Designing a minibinder for a Pseudomonas cupin protein

The target is a cupin type-2 domain-containing protein from Pseudomonas, possibly one domain of it. The binder is a helical miniprotein of 66 residues.

Target sequence: MKPSMLTPLFTALIALALQGCSNSASTVAIERKVLLQSSASWDSTPYTHYPYAEPQLSVLKLKIPANTQLPWHRHAMPNAAYVLSGELTIESKESGQVRRVKQGEAVAEMVNITHRGVTGEEPVELIVFYAGSEGIPLSE

Starting binder: SLEEFLAGFSPETQEDARRQWKMLVGNLGKKLDAQGVTDPDERQAAIDAMFEKFQPHVRAVHPDEQ

The site lies in the target's loops: H49, P51 to E54, R74, A76, N112, E134 to P137, and E140. All structures and binding outcomes here are computed, and none is measured. Each round makes one replacement in the incumbent, the best binder so far.

1. Problem: Binder E12, in helix 2, has no lasting contact with the target. Is E12Q predicted to be good or bad for binding? Solution: Neither. Glutamine makes no lasting contact either, so removing this charge probably matters little to the interface.

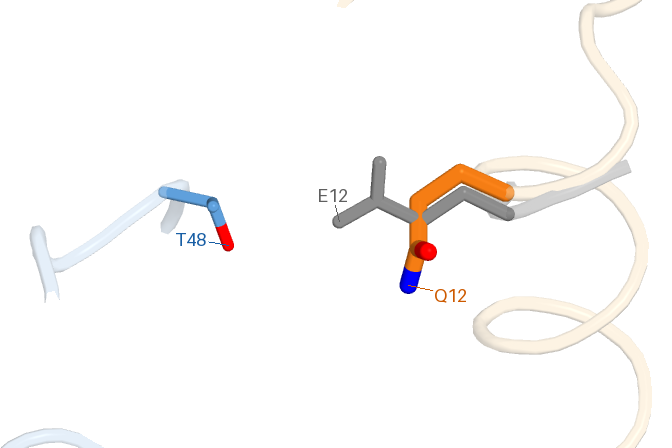
E12Q near target T48, with the old side chain gray, the new one orange and target residues blue, as in every close-up. In every panel, a dashed line is a polar contact in that particular model; the discussion ignores those that don't recur across predictions.

2. Problem: Binder D16, in helix 2, hydrogen-bonds to target H49. What consequence does D16P have for modelled binding? Solution: It becomes weaker. Proline only grazes target H49 and Y52, and the hydrogen bond is gone. Lacking a backbone NH, proline may also disturb the helix.

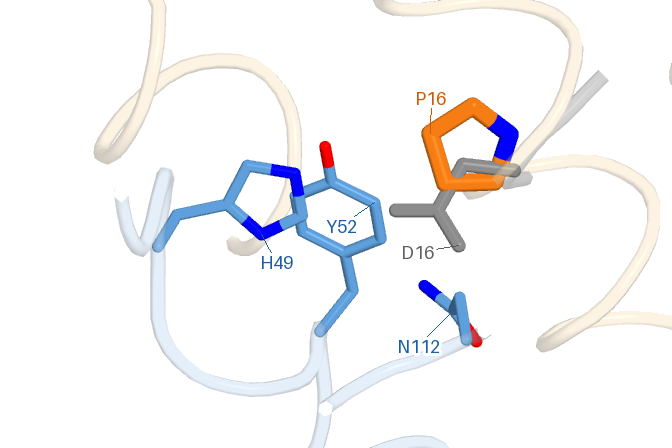
D16P with target H49, Y52 and N112.

3. Problem: Binder H57, in helix 3, rests against target Y52, A53 and E54 and hydrogen-bonds to E54. With H57W, is predicted binding increased, decreased or unchanged? Solution: Decreased. Tryptophan keeps those neighbors and reaches target P55, but loses the hydrogen bond. The larger ring may fit awkwardly despite its wider reach.

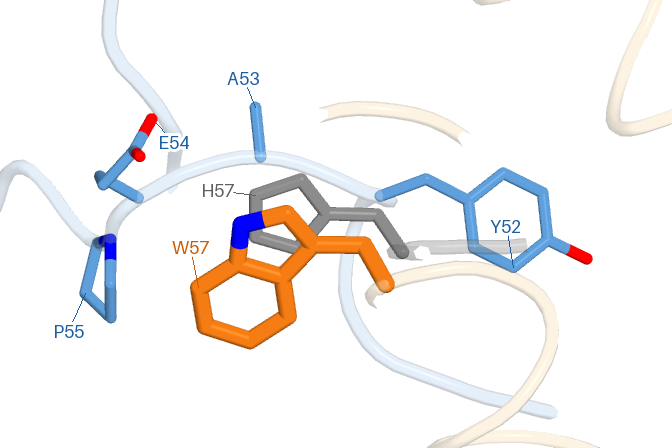
H57W with target Y52, A53, E54 and P55.

4. Problem: Binder H57 still lies along target Y52 to E54. Would the H57R variant be expected to bind less well than the incumbent? Solution: No, it is predicted to bind better, and it becomes the incumbent. Arginine keeps the packing and forms a salt bridge with target E54, while binder M23 loses touch with target A76. A flexible, positive side chain plausibly suits this acidic neighbor.

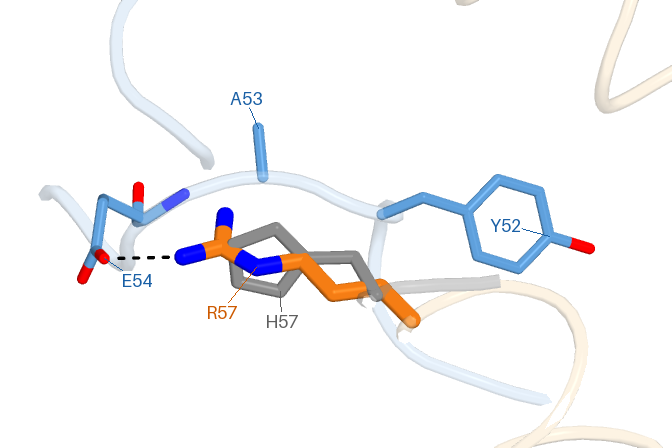
H57R with target Y52, A53 and E54.

5. Problem: Binder V58, in helix 3, touches target Y52. What does V58F do to computed binding? Solution: It impairs it greatly. Phenylalanine still meets Y52, but binder A17 no longer does. Binder D16 gains a hydrogen bond to Y52, and binder M23 regains target A76. The bulky ring probably shifts how the tyrosine sits against the helices, at a cost the new contacts cannot repay.

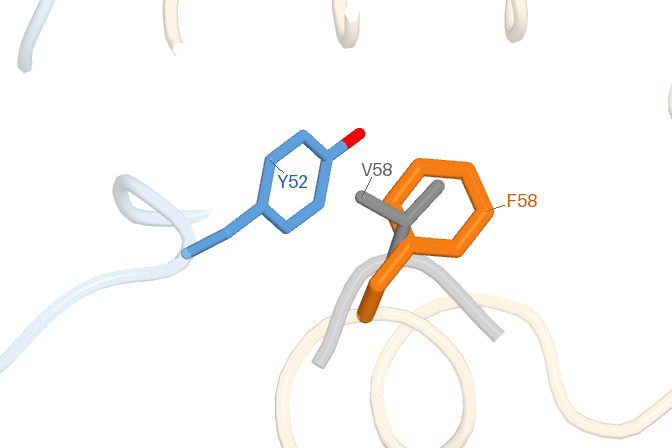
V58F with target Y52.

6. Problem: Binder R57 lies along target Y52 to E54 and pairs with the E54 charge. Is the R57Y version predicted to be a better binder than the incumbent? Solution: No, a poorer one. Tyrosine keeps the packing but trades the salt bridge for a hydrogen bond to the E54 backbone. That exchange may be unfavorable, though contacts alone do not settle the cause.

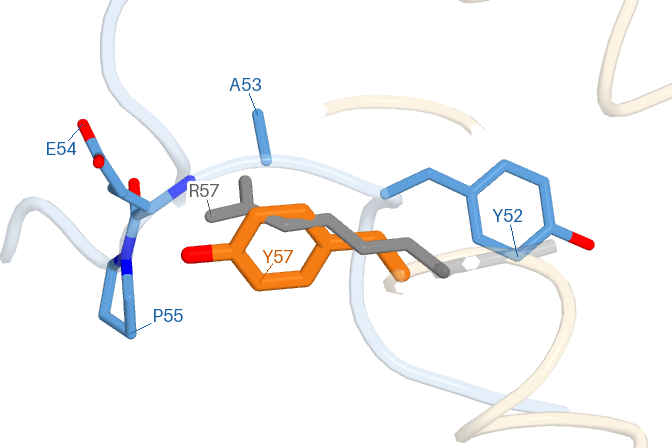
R57Y with target Y52, A53, E54 and P55.

7. Problem: Binder V61, in helix 3, sits against target H49 and Y52. Is V61I good or bad for predicted binding? Solution: Neither. Isoleucine touches the same residues, and its extra carbon apparently adds nothing useful.

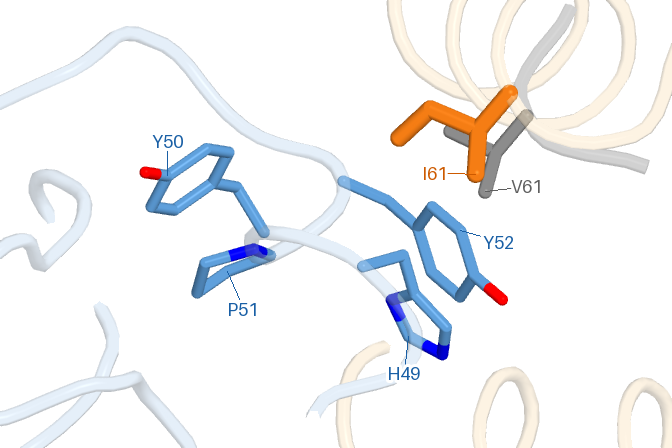
V61I with target H49, Y50, P51 and Y52.

8. Problem: Binder L24, in helix 2, nestles against target A53, G135 and I136. What follows from L24S for modelled binding? Solution: It becomes much weaker. Serine merely brushes A53 and I136, and binder Q20 also loses I136. A new salt bridge between binder R19 and target E140 does not compensate. A small polar side chain likely leaves this nonpolar patch poorly covered.

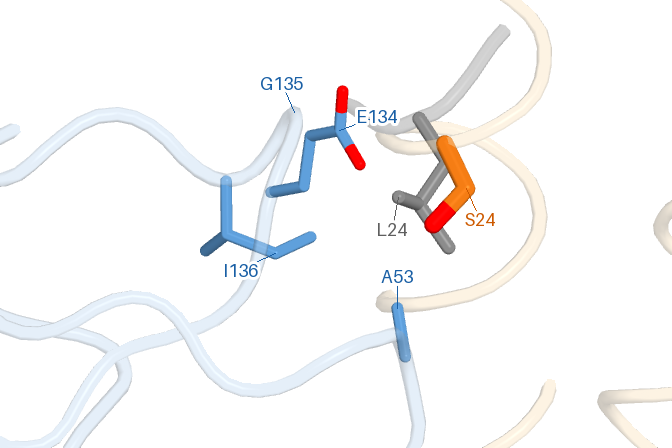
L24S with target A53, E134, G135 and I136.

9. Problem: Binder M23, in helix 2, leans on target I136, P137 and E140. Does M23F leave predicted binding increased, decreased or unchanged? Solution: Essentially unchanged. Phenylalanine keeps the same partners, suggesting that either large hydrophobic side chain can cover this surface.

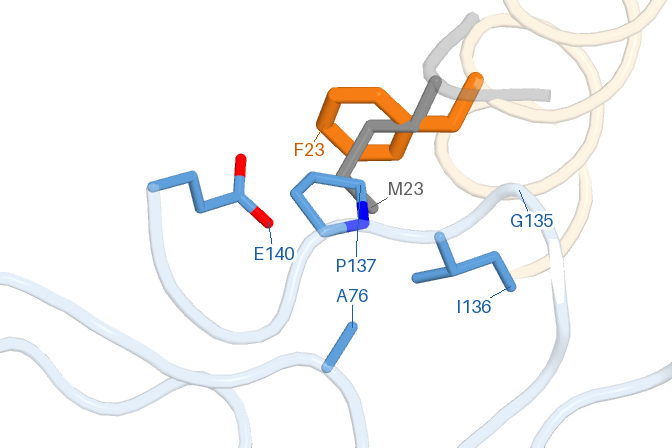
M23F with target A76, G135, I136, P137 and E140.

10. Problem: Binder V61 remains in contact with target H49 and Y52. Would the V61A variant be expected to bind less well than the incumbent? Solution: No, it is predicted to bind better and takes over as incumbent, carrying R57 with it. Alanine touches the same residues, so the contacts do not explain the gain. It favors helices more than valine or isoleucine does, which may steady the end of helix 3.

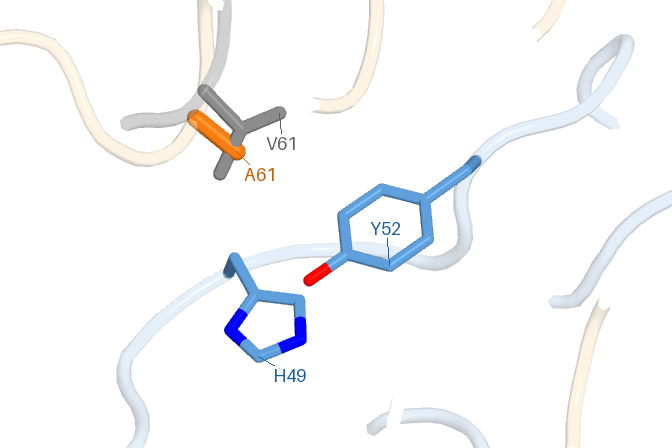
V61A with target H49 and Y52.

11. Problem: Binder Q20, in helix 2, contacts target P51, Y52 and I136 and hydrogen-bonds to the Y52 backbone. How does Q20I affect computed binding? Solution: It impairs it severely. Isoleucine keeps Y52 and I136 but loses P51 and the hydrogen bond. Binder M23 also loses I136, while binder D16 gains a hydrogen bond to Y52. A branched, nonpolar side chain seems to match neither the shape nor the chemistry of this spot.

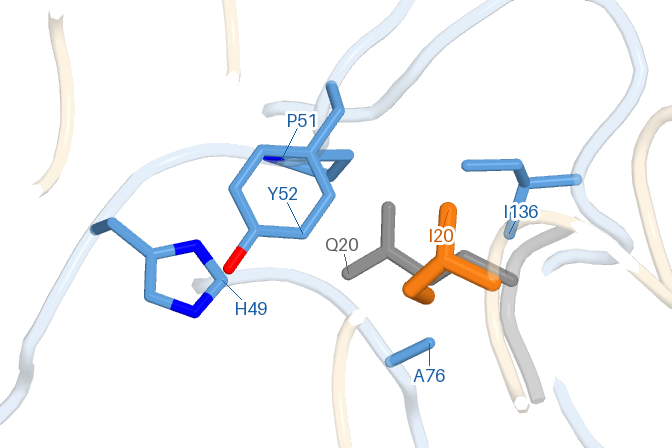
Q20I with target H49, P51, Y52, A76 and I136.

12. Problem: Binder Q20 still combines packing with its bond to the target Y52 backbone. Is the Q20M version a better predicted binder than the incumbent? Solution: No, it is poorer. Methionine preserves the contacts with target P51, Y52 and I136, but not the hydrogen bond. Together with round 11, this suggests that both glutamine's unbranched reach and its amide count.

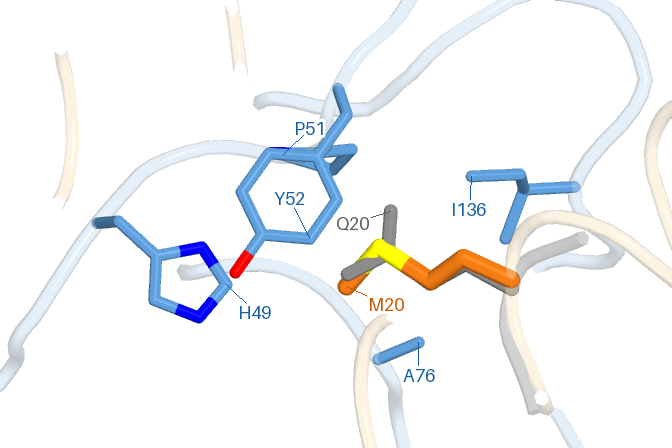
Q20M with target H49, P51, Y52, A76 and I136.

13. Problem: Binder V58 sits beside target Y52. Is V58P predicted to be good or bad for binding? Solution: Very bad. The variant cannot be placed reliably on the target, so there are no new contacts to interpret. Proline may distort helix 3 just where it meets the tyrosine.

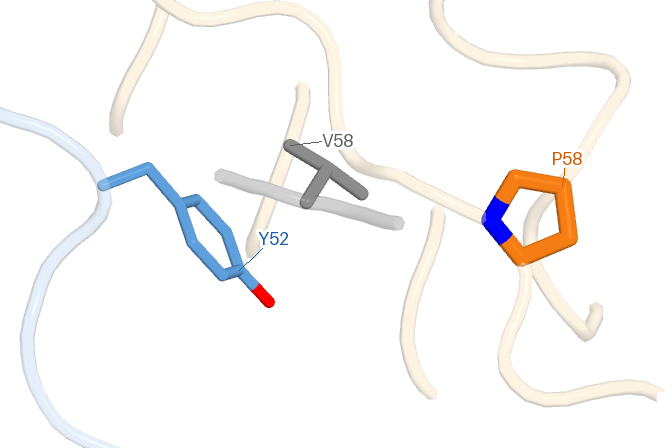
V58P laid onto the incumbent's pose, with target Y52.

14. Problem: Binder R19, in helix 2, lies near target R74, another positive charge. What consequence does R19Q have for modelled binding? Solution: It becomes weaker. Glutamine removes the apparent repulsion and makes no lasting target contact, so the contacts do not explain the loss. Arginine may offer a longer-range attraction to target E140, but that is conjecture.

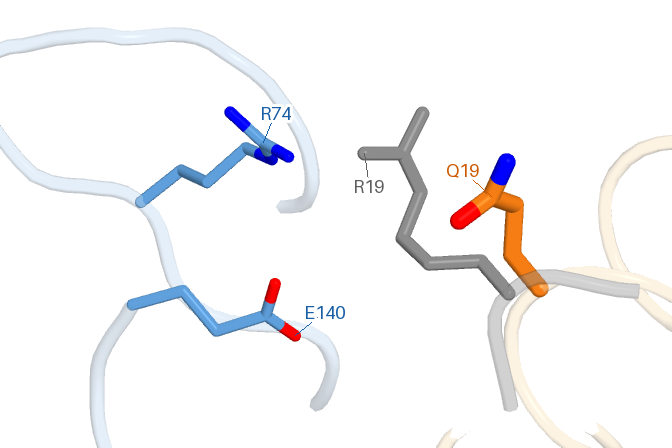
R19Q with target R74 and E140.

15. Problem: Binder R57 spans target Y52 and A53 and forms its salt bridge with E54. With R57E, is predicted binding increased, decreased or unchanged? Solution: Decreased. Glutamate retains only Y52. Its negative charge is probably repelled by E54, costing packing as well as the salt bridge.

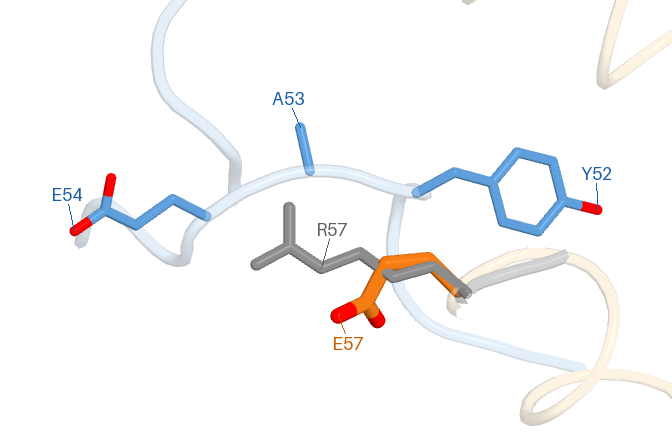
R57E with target Y52, A53 and E54.

16. Problem: Binder R57 keeps the same contacts along target Y52 to E54. Would the R57F variant be expected to bind less well than the incumbent? Solution: No, about as well, and the incumbent stays. Phenylalanine covers that stretch with no salt bridge, so well-fitted packing can apparently stand in for charge pairing. The contacts do not reveal why it matches arginine when tyrosine and tryptophan fall short.

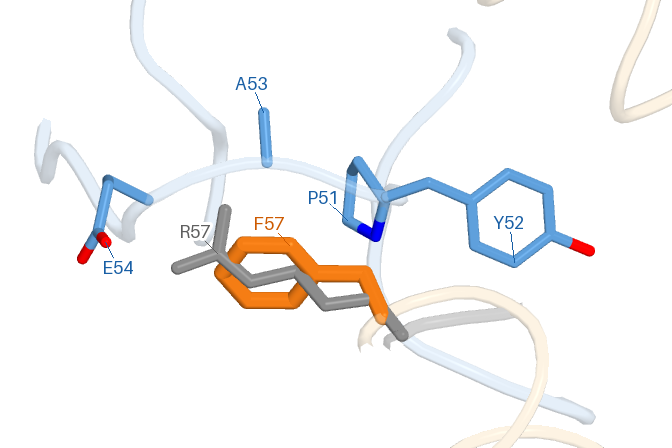
R57F with target P51, Y52, A53 and E54.

17. Problem: Binder F54, in helix 3, presses against target Y52. What does F54K do to computed binding? Solution: It impairs it drastically, and no trustworthy bound arrangement emerges. Lysine puts a charge in place of an aromatic ring, which likely spoils the nonpolar seat for Y52 and may unsettle the binder's own fold.

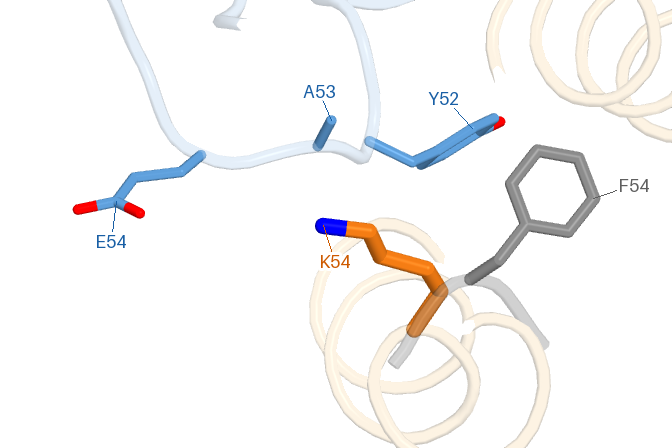
F54K with target Y52, A53 and E54.

18. Problem: Binder A17, in helix 2, also touches target Y52. Is the A17M version predicted to be a better binder than the incumbent? Solution: No, a far poorer one. Methionine still contacts Y52, and binder D16 gains a hydrogen bond to it. The longer side chain probably crowds the tyrosine. That same extra bond appears in rounds 5 and 11, so it may signal a shifted fit.

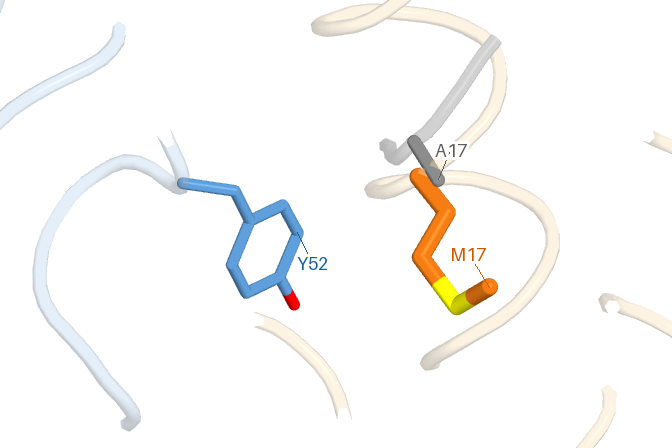
A17M with target Y52.

The best design overall is the round 10 incumbent, carrying H57R and V61A. It is predicted to bind far better than the starting binder, with a confidently modelled interface. In it, binder K53 also forms a salt bridge with target E54, and binder D16 hydrogen-bonds to target N112 as well as H49.

Final binder: SLEEFLAGFSPETQEDARRQWKMLVGNLGKKLDAQGVTDPDERQAAIDAMFEKFQPRVRAAHPDEQ

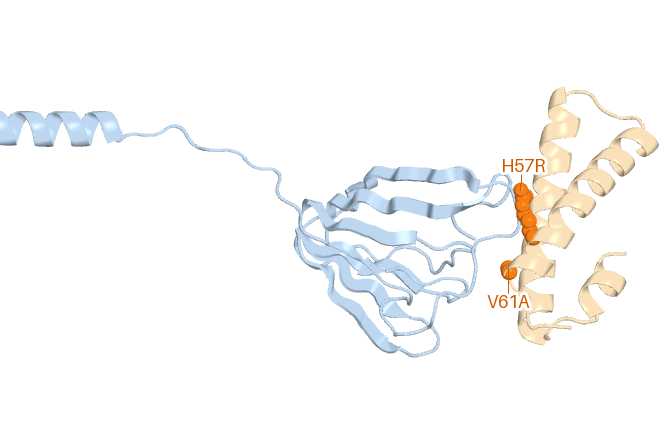
The whole final complex, with the target pale blue, the binder pale orange and the side chains that differ from the start as orange spheres.

What does this target want from a binder? The predictions favor a close-fitting seat for target Y52, built from a small residue at binder position 17, an aromatic ring at 54 and a compact hydrophobic side chain at 58. Binder H62 also hydrogen-bonds to the tyrosine, though it is untested. At binder position 20 they favor glutamine, which reaches the target's backbone, and at 61 alanine over valine or isoleucine.

Against the target loop around I136, they favor leucine at binder position 24 and accept methionine or phenylalanine at 23. Beside target E54, binder position 57 does best with arginine or phenylalanine. Binder D16 and R19 are worth keeping, while position 12 tolerates the loss of its charge.

The predictions disfavor proline at binder positions 16 and 58, extra bulk at 17 and 58, nonpolar replacements at 20, serine at 24, lysine at 54, and glutamate, tryptophan or tyrosine at 57. An added hydrogen bond or salt bridge appears to count for little when the packing around it suffers.